# A nanobody against a MaoC-like dehydratase domain

Q: What surface of the target does the binder cover?

A: It covers a patch built from helices, strands and loops, where aromatic rings and prolines sit among polar side chains and stretches of exposed backbone. The target is the N-terminal domain of a MaoC-like dehydratase domain-containing protein from *Virgibacillus dokdonensis*. The binder is a nanobody, which meets it with all three CDRs and part of its framework. Each effect described here rests on how a structure prediction model judges the interface, so structures and outcomes alike are computed, not measured.

Target sequence: MRYRQQIKLTNAWIKRYAQSIGAPLQQKNNAFIAPSTMPTIFWQCFPNPPLHNCVVIHGSQQFIYSKPLVSGMVLDCELTLVKRKKLDTYTFFVFELTCKYNNCICVVSTITLKQVGVSTEVKSNK

Starting design: EVQLLESGGGLVQPGGSLRLSCAASGRISDFNKVAWFRQAPGKERELVSEIAIGDIIYYADSVKGRFTISRDNSKNTLYLQMNSLKPEDTAVYYCNAQRYRRRVLRAYWGQGTLVTVSS

Co-folded model of the target and the binder:
Amino acid sequence: MRYRQQIKLTNAWIKRYAQSIGAPLQQKNNAFIAPSTMPTIFWQCFPNPPLHNCVVIHGSQQFIYSKPLVSGMVLDCELTLVKRKKLDTYTFFVFELTCKYNNCICVVSTITLKQVGVSTEVKSNK
Amino acid sequence: EVQLLESGGGLVQPGGSLRLSCAASGRISDFNKVAWFRQAPGKERELVSEIAIGDIIYYADSVKGRFTISRDNSKNTLYLQMNSLKPEDTAVYYCNAQRYRRRVLRAYWGQGTLVTVSS
């Protein structure tokens, strides 16, 4: 199962992300350099992942960079489901995220998620 | 704690229009993703449209060109403008929002609003 999305990196978004994690904001000219962990939130940019349920726990992530991400880029991203393992009360997912700029890979990230409870039903807030 | 309340559903003729609203008790700008889902009788819930982190907008192919998702951060409200409605759009429409904190993504659902498109 594979999802594609274009992700535009704006000055405002990189600034907000860096502030949210307490990272120093690196700038060159009028472009910000994205903190190296920023791709961990890109999986949330994709529609229709099997993870629209109430609670998902972000497990581990790995990043392999070939080129830093900077504001102004429009990334061609692909999110691929690599592994799914359903246990009694949890479902484990492994995703691979590939982000390209001008047809060149900038970063590849492996993302492990744990979904607590899986349902197509409406879930009330507790 | 986040509460979502949908409104604007109703009975409409084919070709008609409706505007759905979803009022959020928290700041809607703090969510990583806000979305509309729908569920027709006997069918699985499907994603209709969403505004994801980075202001990335998605529409399902079945509604593209006819539906428009938007939000008003000052009113903490998510909207779905539905035009050129068809009988196959008949469903309960649900507001959904997702917030990421401390490595936990939590999804919140409204109770739904019924849209019926019938001649």

Q: How are the steps compared?

A: Residues are numbered sequentially along each chain. Each step tests one or more substitutions on the incumbent, the best design so far. The starting design is the first incumbent.

## 1. N32→V

Q: Would swapping the incumbent for the N32→V variant improve our predicted hit against the target?

A: No, the model expects a setback. N32, in CDR1, hydrogen-bonds to the target's Q44 and rests against it. V32 still touches Q44 but loses the hydrogen bond, and the binder's E50 also loses its hydrogen bond to the target's H52. The likely reason is polarity: valine's hydrocarbon side chain cannot hydrogen-bond to a glutamine. The incumbent keeps N32.

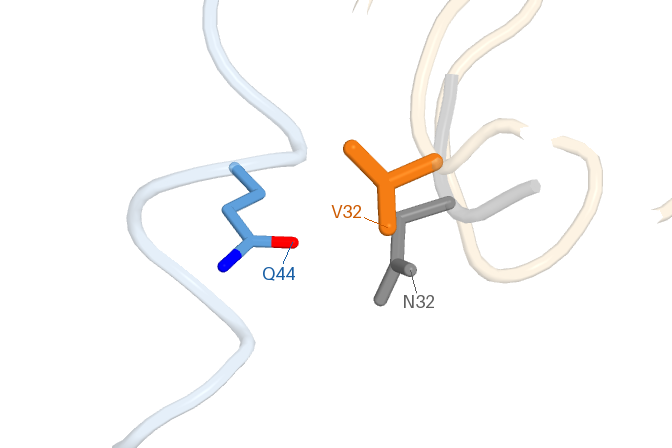
Close-up of N32→V beside the target's Q44, with the old side chain in gray, the new one in orange and the target in blue. Each close-up shows one of several predicted models, with close polar atoms joined by dashes; the text goes by what most predictions agree on, which may be fewer bonds.

## 2. R106→V

Q: Report the expected binding outcome of R106→V relative to the incumbent.

A: Likely impaired. R106, in CDR3, only grazes the target's C54 and V55, and V106 has no lasting contact at all. Elsewhere the changes are mixed. K33 now packs against Q44 and Y100 hydrogen-bonds to W43, but E50 loses its hydrogen bond to H52, I53 its contact with C45, and R103 its hydrogen bond to the backbone of H58. Valine is much shorter than arginine, which may explain the lost local contact. R106 stays.

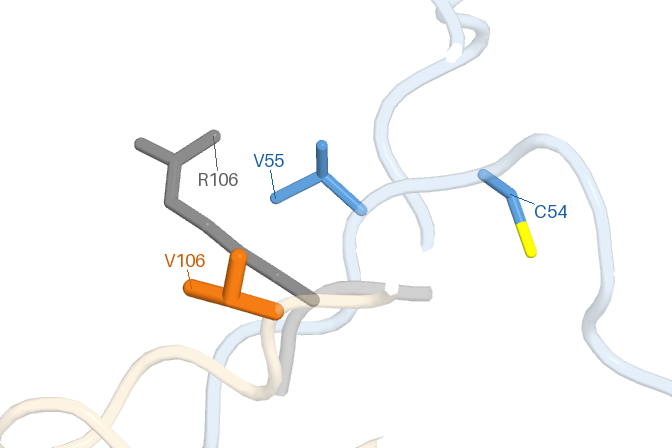
Close-up of R106→V near the target's C54 and V55.

## 3. G54→D

Q: May I ask you to tell me whether the G54→D variant is predicted to bind the target less or more avidly than the incumbent?

A: Far less avidly, by prediction. G54, in CDR2, lightly touches the target's W13. With D54 the model no longer settles on a reliable placement of the binder, so there are no new contacts to interpret. One plausible reason is that a charged side chain is a poor match for W13's large aromatic surface. The incumbent is unchanged.

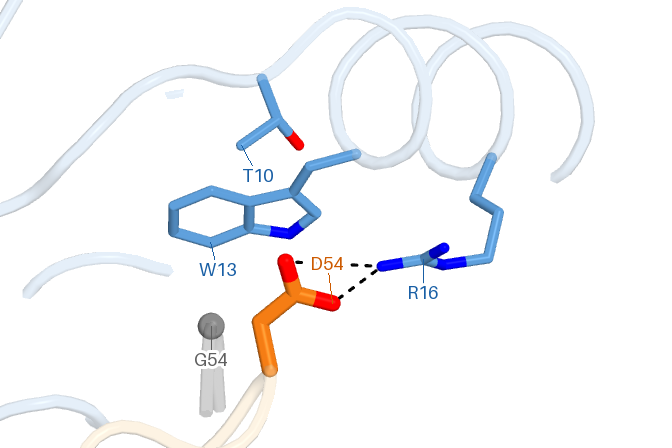
Close-up of G54→D near the target's T10, W13 and R16.

## 4. Y58→M

Q: In the computational model, does Y58→M tighten or loosen the complex with the target?

A: It loosens the modelled complex. Y58, in CDR2, packs on the target's P47, and M58 does too, so the local contact survives. Other contacts do not: E50 loses its hydrogen bond to H52, I56 its contact with Q5, and L105 its contact with V56. The one gain is Q111 against K123. Methionine has no aromatic ring to lay against proline, which may be part of the cost. Y58 stays.

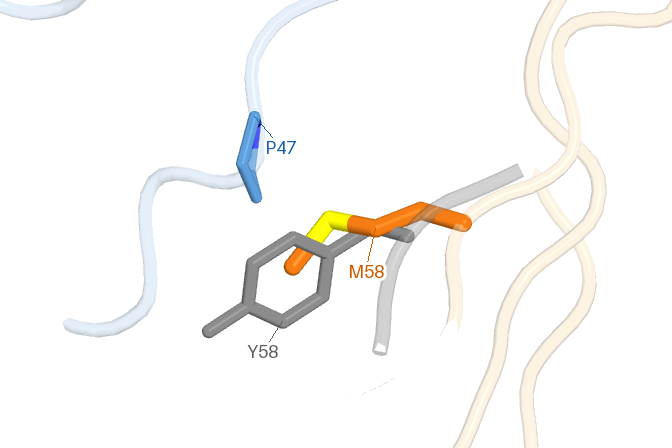
Close-up of Y58→M beside the target's P47.

## 5. I53→Y, G54→Y, I56→V and A107→M

Q: When you have a moment, I would like to know how the variant with I53→Y, G54→Y, I56→V and A107→M compares with the incumbent in its predicted affinity for the target.

A: It falls far short of the incumbent in the prediction. In CDR2, I53 packs among the target's W13, I41, Q44 and C45, I56 packs on Q5, I7 and C45, and G54 brushes W13. In CDR3, A107 lightly touches H52 and C54. The variant's binding pose is too uncertain to show what replaces these contacts. Two bulky tyrosines side by side may crowd the site, but the substitutions arrive together and none can be singled out. None is kept.

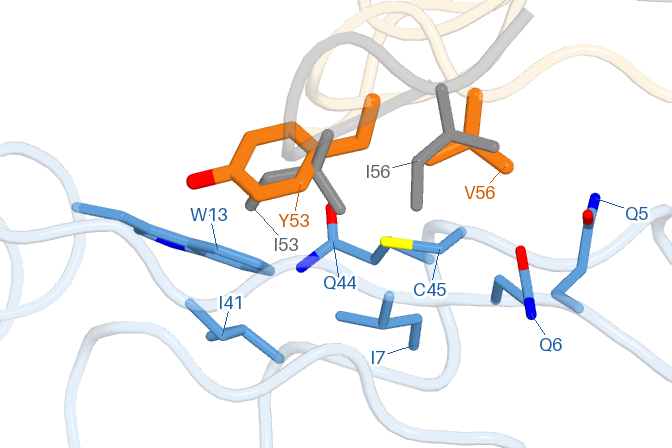
Close-up of I53→Y and I56→V among the target's Q5, Q6, I7, W13, I41, Q44 and C45.

## 6. E50→W, G54→R, R106→E and Y108→V

Q: Label the variant with E50→W, G54→R, R106→E and Y108→V as gain, loss or neutral with respect to predicted binding.

A: Loss, and a large one by prediction. E50, in CDR2, packs on the target's P47 and hydrogen-bonds to H52. G54 and R106 make only slight contacts, with W13 and with C54 and V55, while Y108 in CDR3 has no steady one. The model finds no dependable arrangement for the variant. E50→W removes a negative charge and R106→E reverses a positive one, so a charge mismatch is possible, though the blame cannot be divided. The incumbent stands.

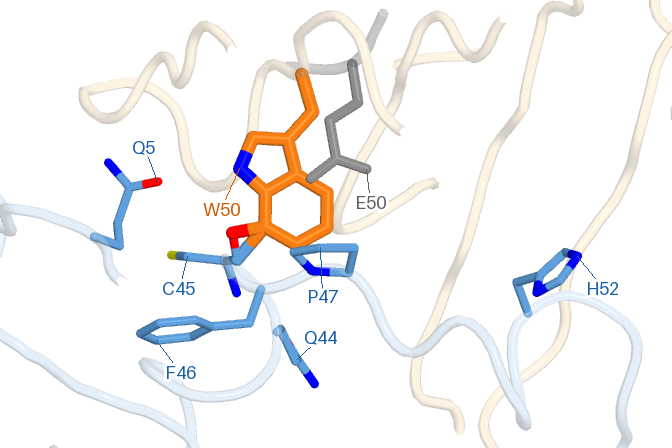
Close-up of E50→W near the target's Q5, Q44, C45, F46, P47 and H52.

## 7. K33→G, I53→Y, Y100→F and V104→G

Q: Would swapping the incumbent for the variant with K33→G, I53→Y, Y100→F and V104→G improve our predicted hit against the target?

A: No, the model expects a severe setback. The side chain of K33, in CDR1, hydrogen-bonds to the backbone of the target's Q44 and F46. I53 packs among W13, I41, Q44 and C45. In CDR3, Y100 packs on Q44 and H58 and hydrogen-bonds to H58, while V104 lightly touches V55 and V56. The new complex cannot be placed with confidence. Glycine has no side chain to replace lysine's hydrogen bonds, a likely cost, but the four effects remain tangled. None is carried forward.

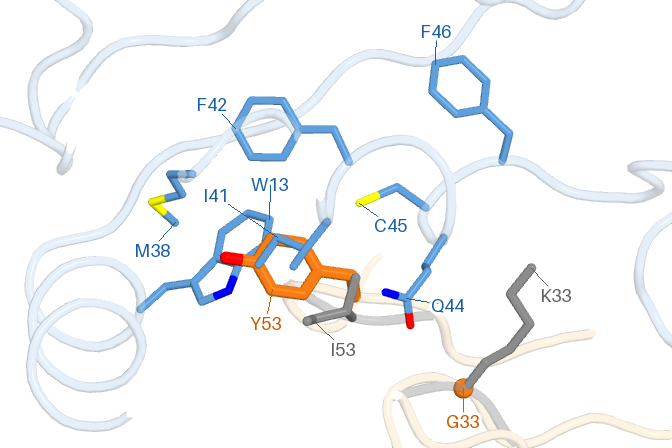
Close-up of I53→Y and K33→G, with the variant laid onto the earlier design's pose, near the target's W13, M38, I41, F42, Q44, C45 and F46.

## 8. G54→L, N96→T, R103→D and R106→L

Q: Report the expected binding outcome of G54→L, N96→T, R103→D and R106→L relative to the incumbent.

A: Likely improved. L54 now packs on the target's W13, and L106 packs on V55, where G54 and R106 made only slight contacts. T96, in CDR3, touches H52 as lightly as N96 did. R103's side chain hydrogen-bonds to the backbone of H58 and G59. D103 gives that up, but keeps the backbone-to-backbone hydrogen bond with H58 and packs on it.

F37 and L47 also gain contact with P49, and Y58 with Y3. In exchange, E50 loses its hydrogen bond to H52, I53 its contact with I41, and I56 its contact with Q5. Added nonpolar surface at 54 and 106 may help, but the four are not separated. All are carried forward in a new incumbent.

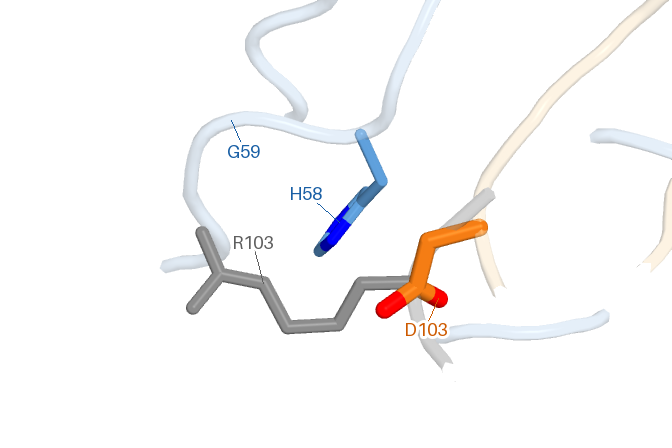
Close-up of R103→D beside the target's H58 and G59.

## 9. L54→I

Q: May I ask you to tell me whether the L54→I variant is predicted to bind the target less or more avidly than the incumbent?

A: More avidly, by prediction. L54 packs on the target's W13, while I54 packs on both W13 and C45. The two side chains are equally nonpolar and differ in shape, so a better fit is the likely explanation. This substitution is tested alone, so the gain belongs to it. I54 joins T96, D103 and L106 in the new incumbent.

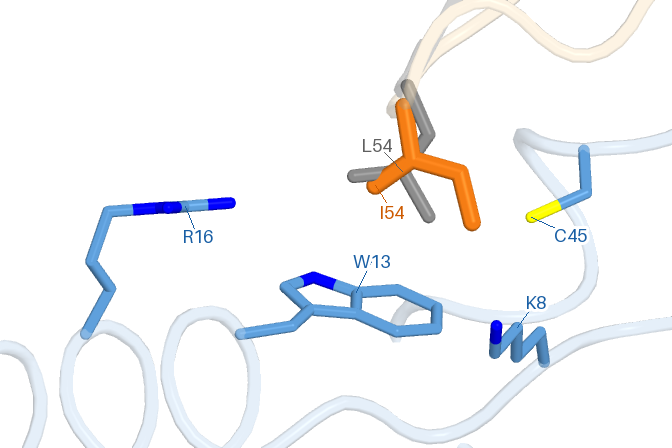
Close-up of L54→I near the target's K8, W13, R16 and C45.

## 10. I53→M, I56→R, Y58→D and Y100→R

Q: In the computational model, does the combination of I53→M, I56→R, Y58→D and Y100→R tighten or loosen the complex with the target?

A: It loosens the modelled complex drastically. In the incumbent, I53 packs on the target's Q44 and C45, I56 on Q5 and C45, Y58 on Y3 and P47, and Y100 on W43 and Q44. The model offers no trustworthy pose for the variant. Three of the newcomers bring charge to positions that work by packing, which is probably unfavorable, but their separate effects are unknown. The incumbent is unchanged.

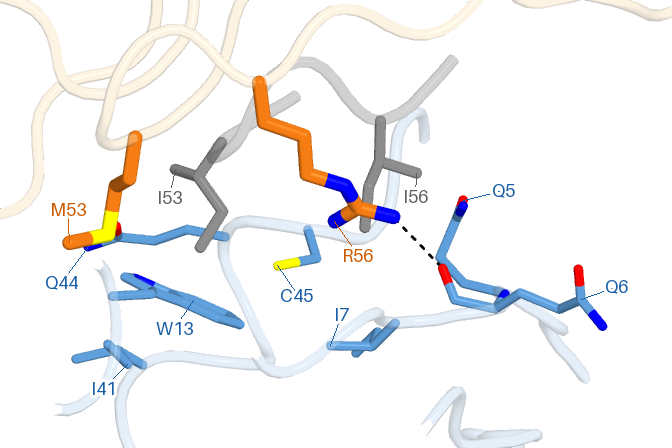
Close-up of I53→M and I56→R near the target's Q5, Q6, I7, W13, I41, Q44 and C45.

## 11. V104→I

Q: When you have a moment, I would like to know how the V104→I variant compares with the incumbent in its predicted affinity for the target.

A: It matches the incumbent closely in the prediction. V104 packs on the target's I57, and I104 does the same. Both side chains are nonpolar and branched, and the slightly larger one apparently neither helps nor harms. With no advantage shown, V104 stays.

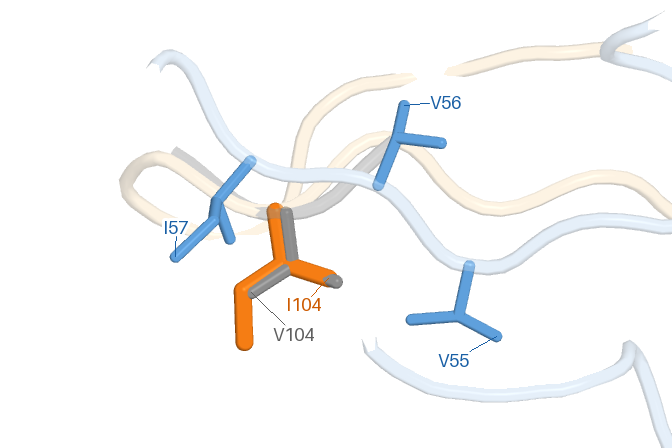
Close-up of V104→I near the target's V55, V56 and I57.

## 12. E50→I, I57→L, Y58→L and V104→Y

Q: Label the variant with E50→I, I57→L, Y58→L and V104→Y as gain, loss or neutral with respect to predicted binding.

A: Loss, again a large one by prediction. E50 packs on the target's P47, Y58 on Y3 and P47, and V104 on the target's I57. The binder's own I57, in CDR2, lightly touches Q5. No firm pose emerges for the variant. Losing E50's charge and Y58's aromatic ring together may matter, but nothing here isolates either. All four are dropped.

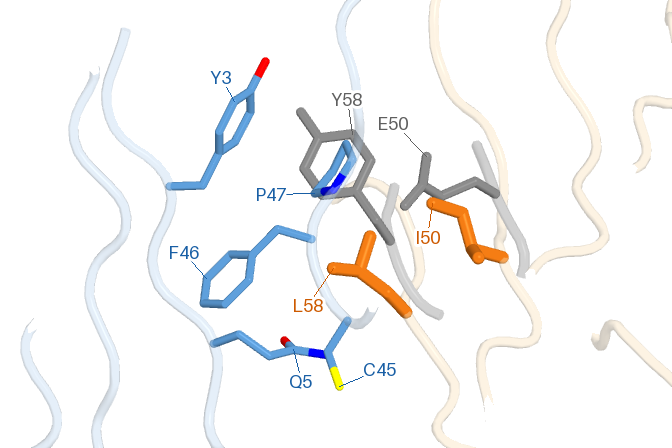
Close-up of Y58→L and E50→I near the target's Y3, Q5, C45, F46 and P47.

## 13. N32→Y, Y58→T, L105→W and Y108→R

Q: Would swapping the incumbent for the variant with N32→Y, Y58→T, L105→W and Y108→R improve our predicted hit against the target?

A: No, the model expects a severe setback. N32 hydrogen-bonds to the target's Q44, and Y58 packs on Y3 and P47. L105, in CDR3, packs on V56 and shares a backbone-to-backbone hydrogen bond with it. Y108 has no steady contact. The variant's placement is left unresolved. Tryptophan is far bulkier than leucine and may not fit at 105, though any of the four could contribute. The incumbent stays.

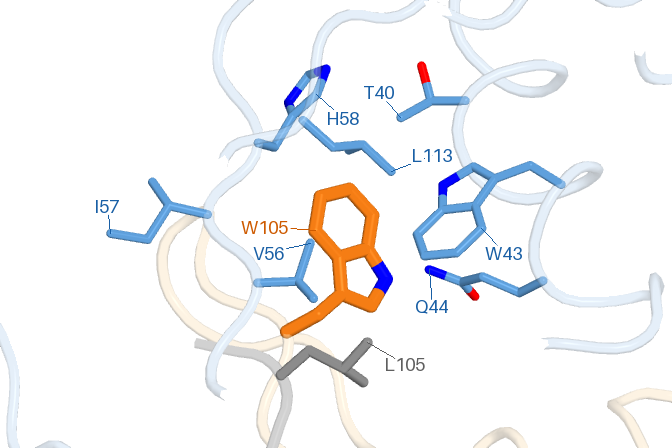
Close-up of L105→W near the target's T40, W43, Q44, V56, I57, H58 and L113.

## 14. E50→D, Y58→F, Y100→Q and L105→I

Q: Report the expected binding outcome of E50→D, Y58→F, Y100→Q and L105→I relative to the incumbent.

A: Likely impaired, and heavily. E50 packs on the target's P47, Y58 on Y3 and P47, Y100 on W43 and Q44, and L105 on V56. The model cannot say with any assurance where the variant sits. Y100→Q takes an aromatic ring away from W43, a plausible cost, but this step alone cannot rank the four. None is kept.

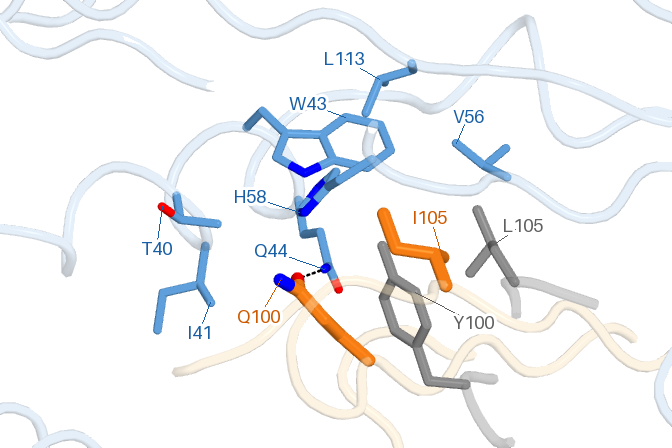
Close-up of L105→I and Y100→Q near the target's T40, I41, W43, Q44, V56, H58 and L113.

## 15. E50→D

Q: May I ask you to tell me whether the E50→D variant is predicted to bind the target less or more avidly than the incumbent?

A: Far less avidly, by prediction. E50 packs on the target's P47, while D50 hardly reaches it. F37 loses H52 but gains P50, L47 loses P49, I54 loses C45, and L105 gains L51. The charge is the same but aspartate is shorter, so reach is the likely problem. Tested alone, this substitution is enough to cause a large predicted loss, so it could account for much of step 14. E50 stays.

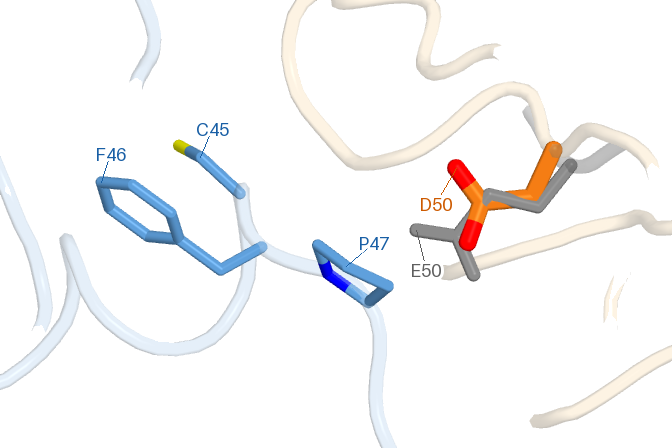
Close-up of E50→D near the target's C45, F46 and P47.

## The final design

Q: Which design is the overall best?

A: It is the incumbent from step 9, which carries G54→I, N96→T, R103→D and R106→L relative to the start. It is predicted to be far better than the starting design, and its modelled interface is held with moderate confidence.

Final design: EVQLLESGGGLVQPGGSLRLSCAASGRISDFNKVAWFRQAPGKERELVSEIAIIDIIYYADSVKGRFTISRDNSKNTLYLQMNSLKPEDTAVYYCTAQRYRRDVLLAYWGQGTLVTVSS

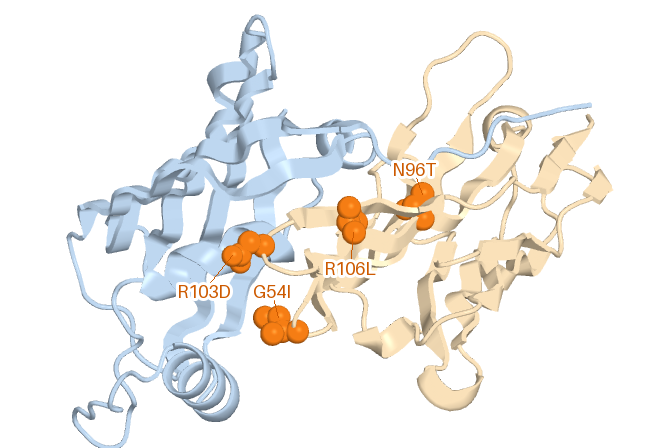
The whole final complex, with the target in pale blue, the binder in pale orange and the side chains that differ from the start as orange spheres.

## What this target wants from a binder

Q: Which positions carry the interface, and what does each need?

A: The predictions favor a nonpolar, branched side chain at 54, facing the target's W13 and C45. Isoleucine beats leucine there, and aspartate alone is heavily penalized. Position 50 calls for glutamate, whose length seems to matter against P47. At 32, asparagine suits Q44 better than valine does. At 58, tyrosine beats methionine beside P47, and at 104 valine and isoleucine serve equally well against I57.

Q: Where is the evidence weaker?

A: At 106, valine is worse than arginine, while leucine appears only within a successful group, as do T96 and D103. K33, I53, I56, Y100 and L105 all make contacts worth keeping, but their replacements are tested only in failing groups, so their individual importance is unproven.

Q: What is best avoided?

A: The predictions argue against aspartate at 54 and against shortening E50. They also give reason for caution about putting charge or extra bulk into the packed CDR2 and CDR3 positions, or changing several of them at once, although those failures cannot be pinned on single substitutions.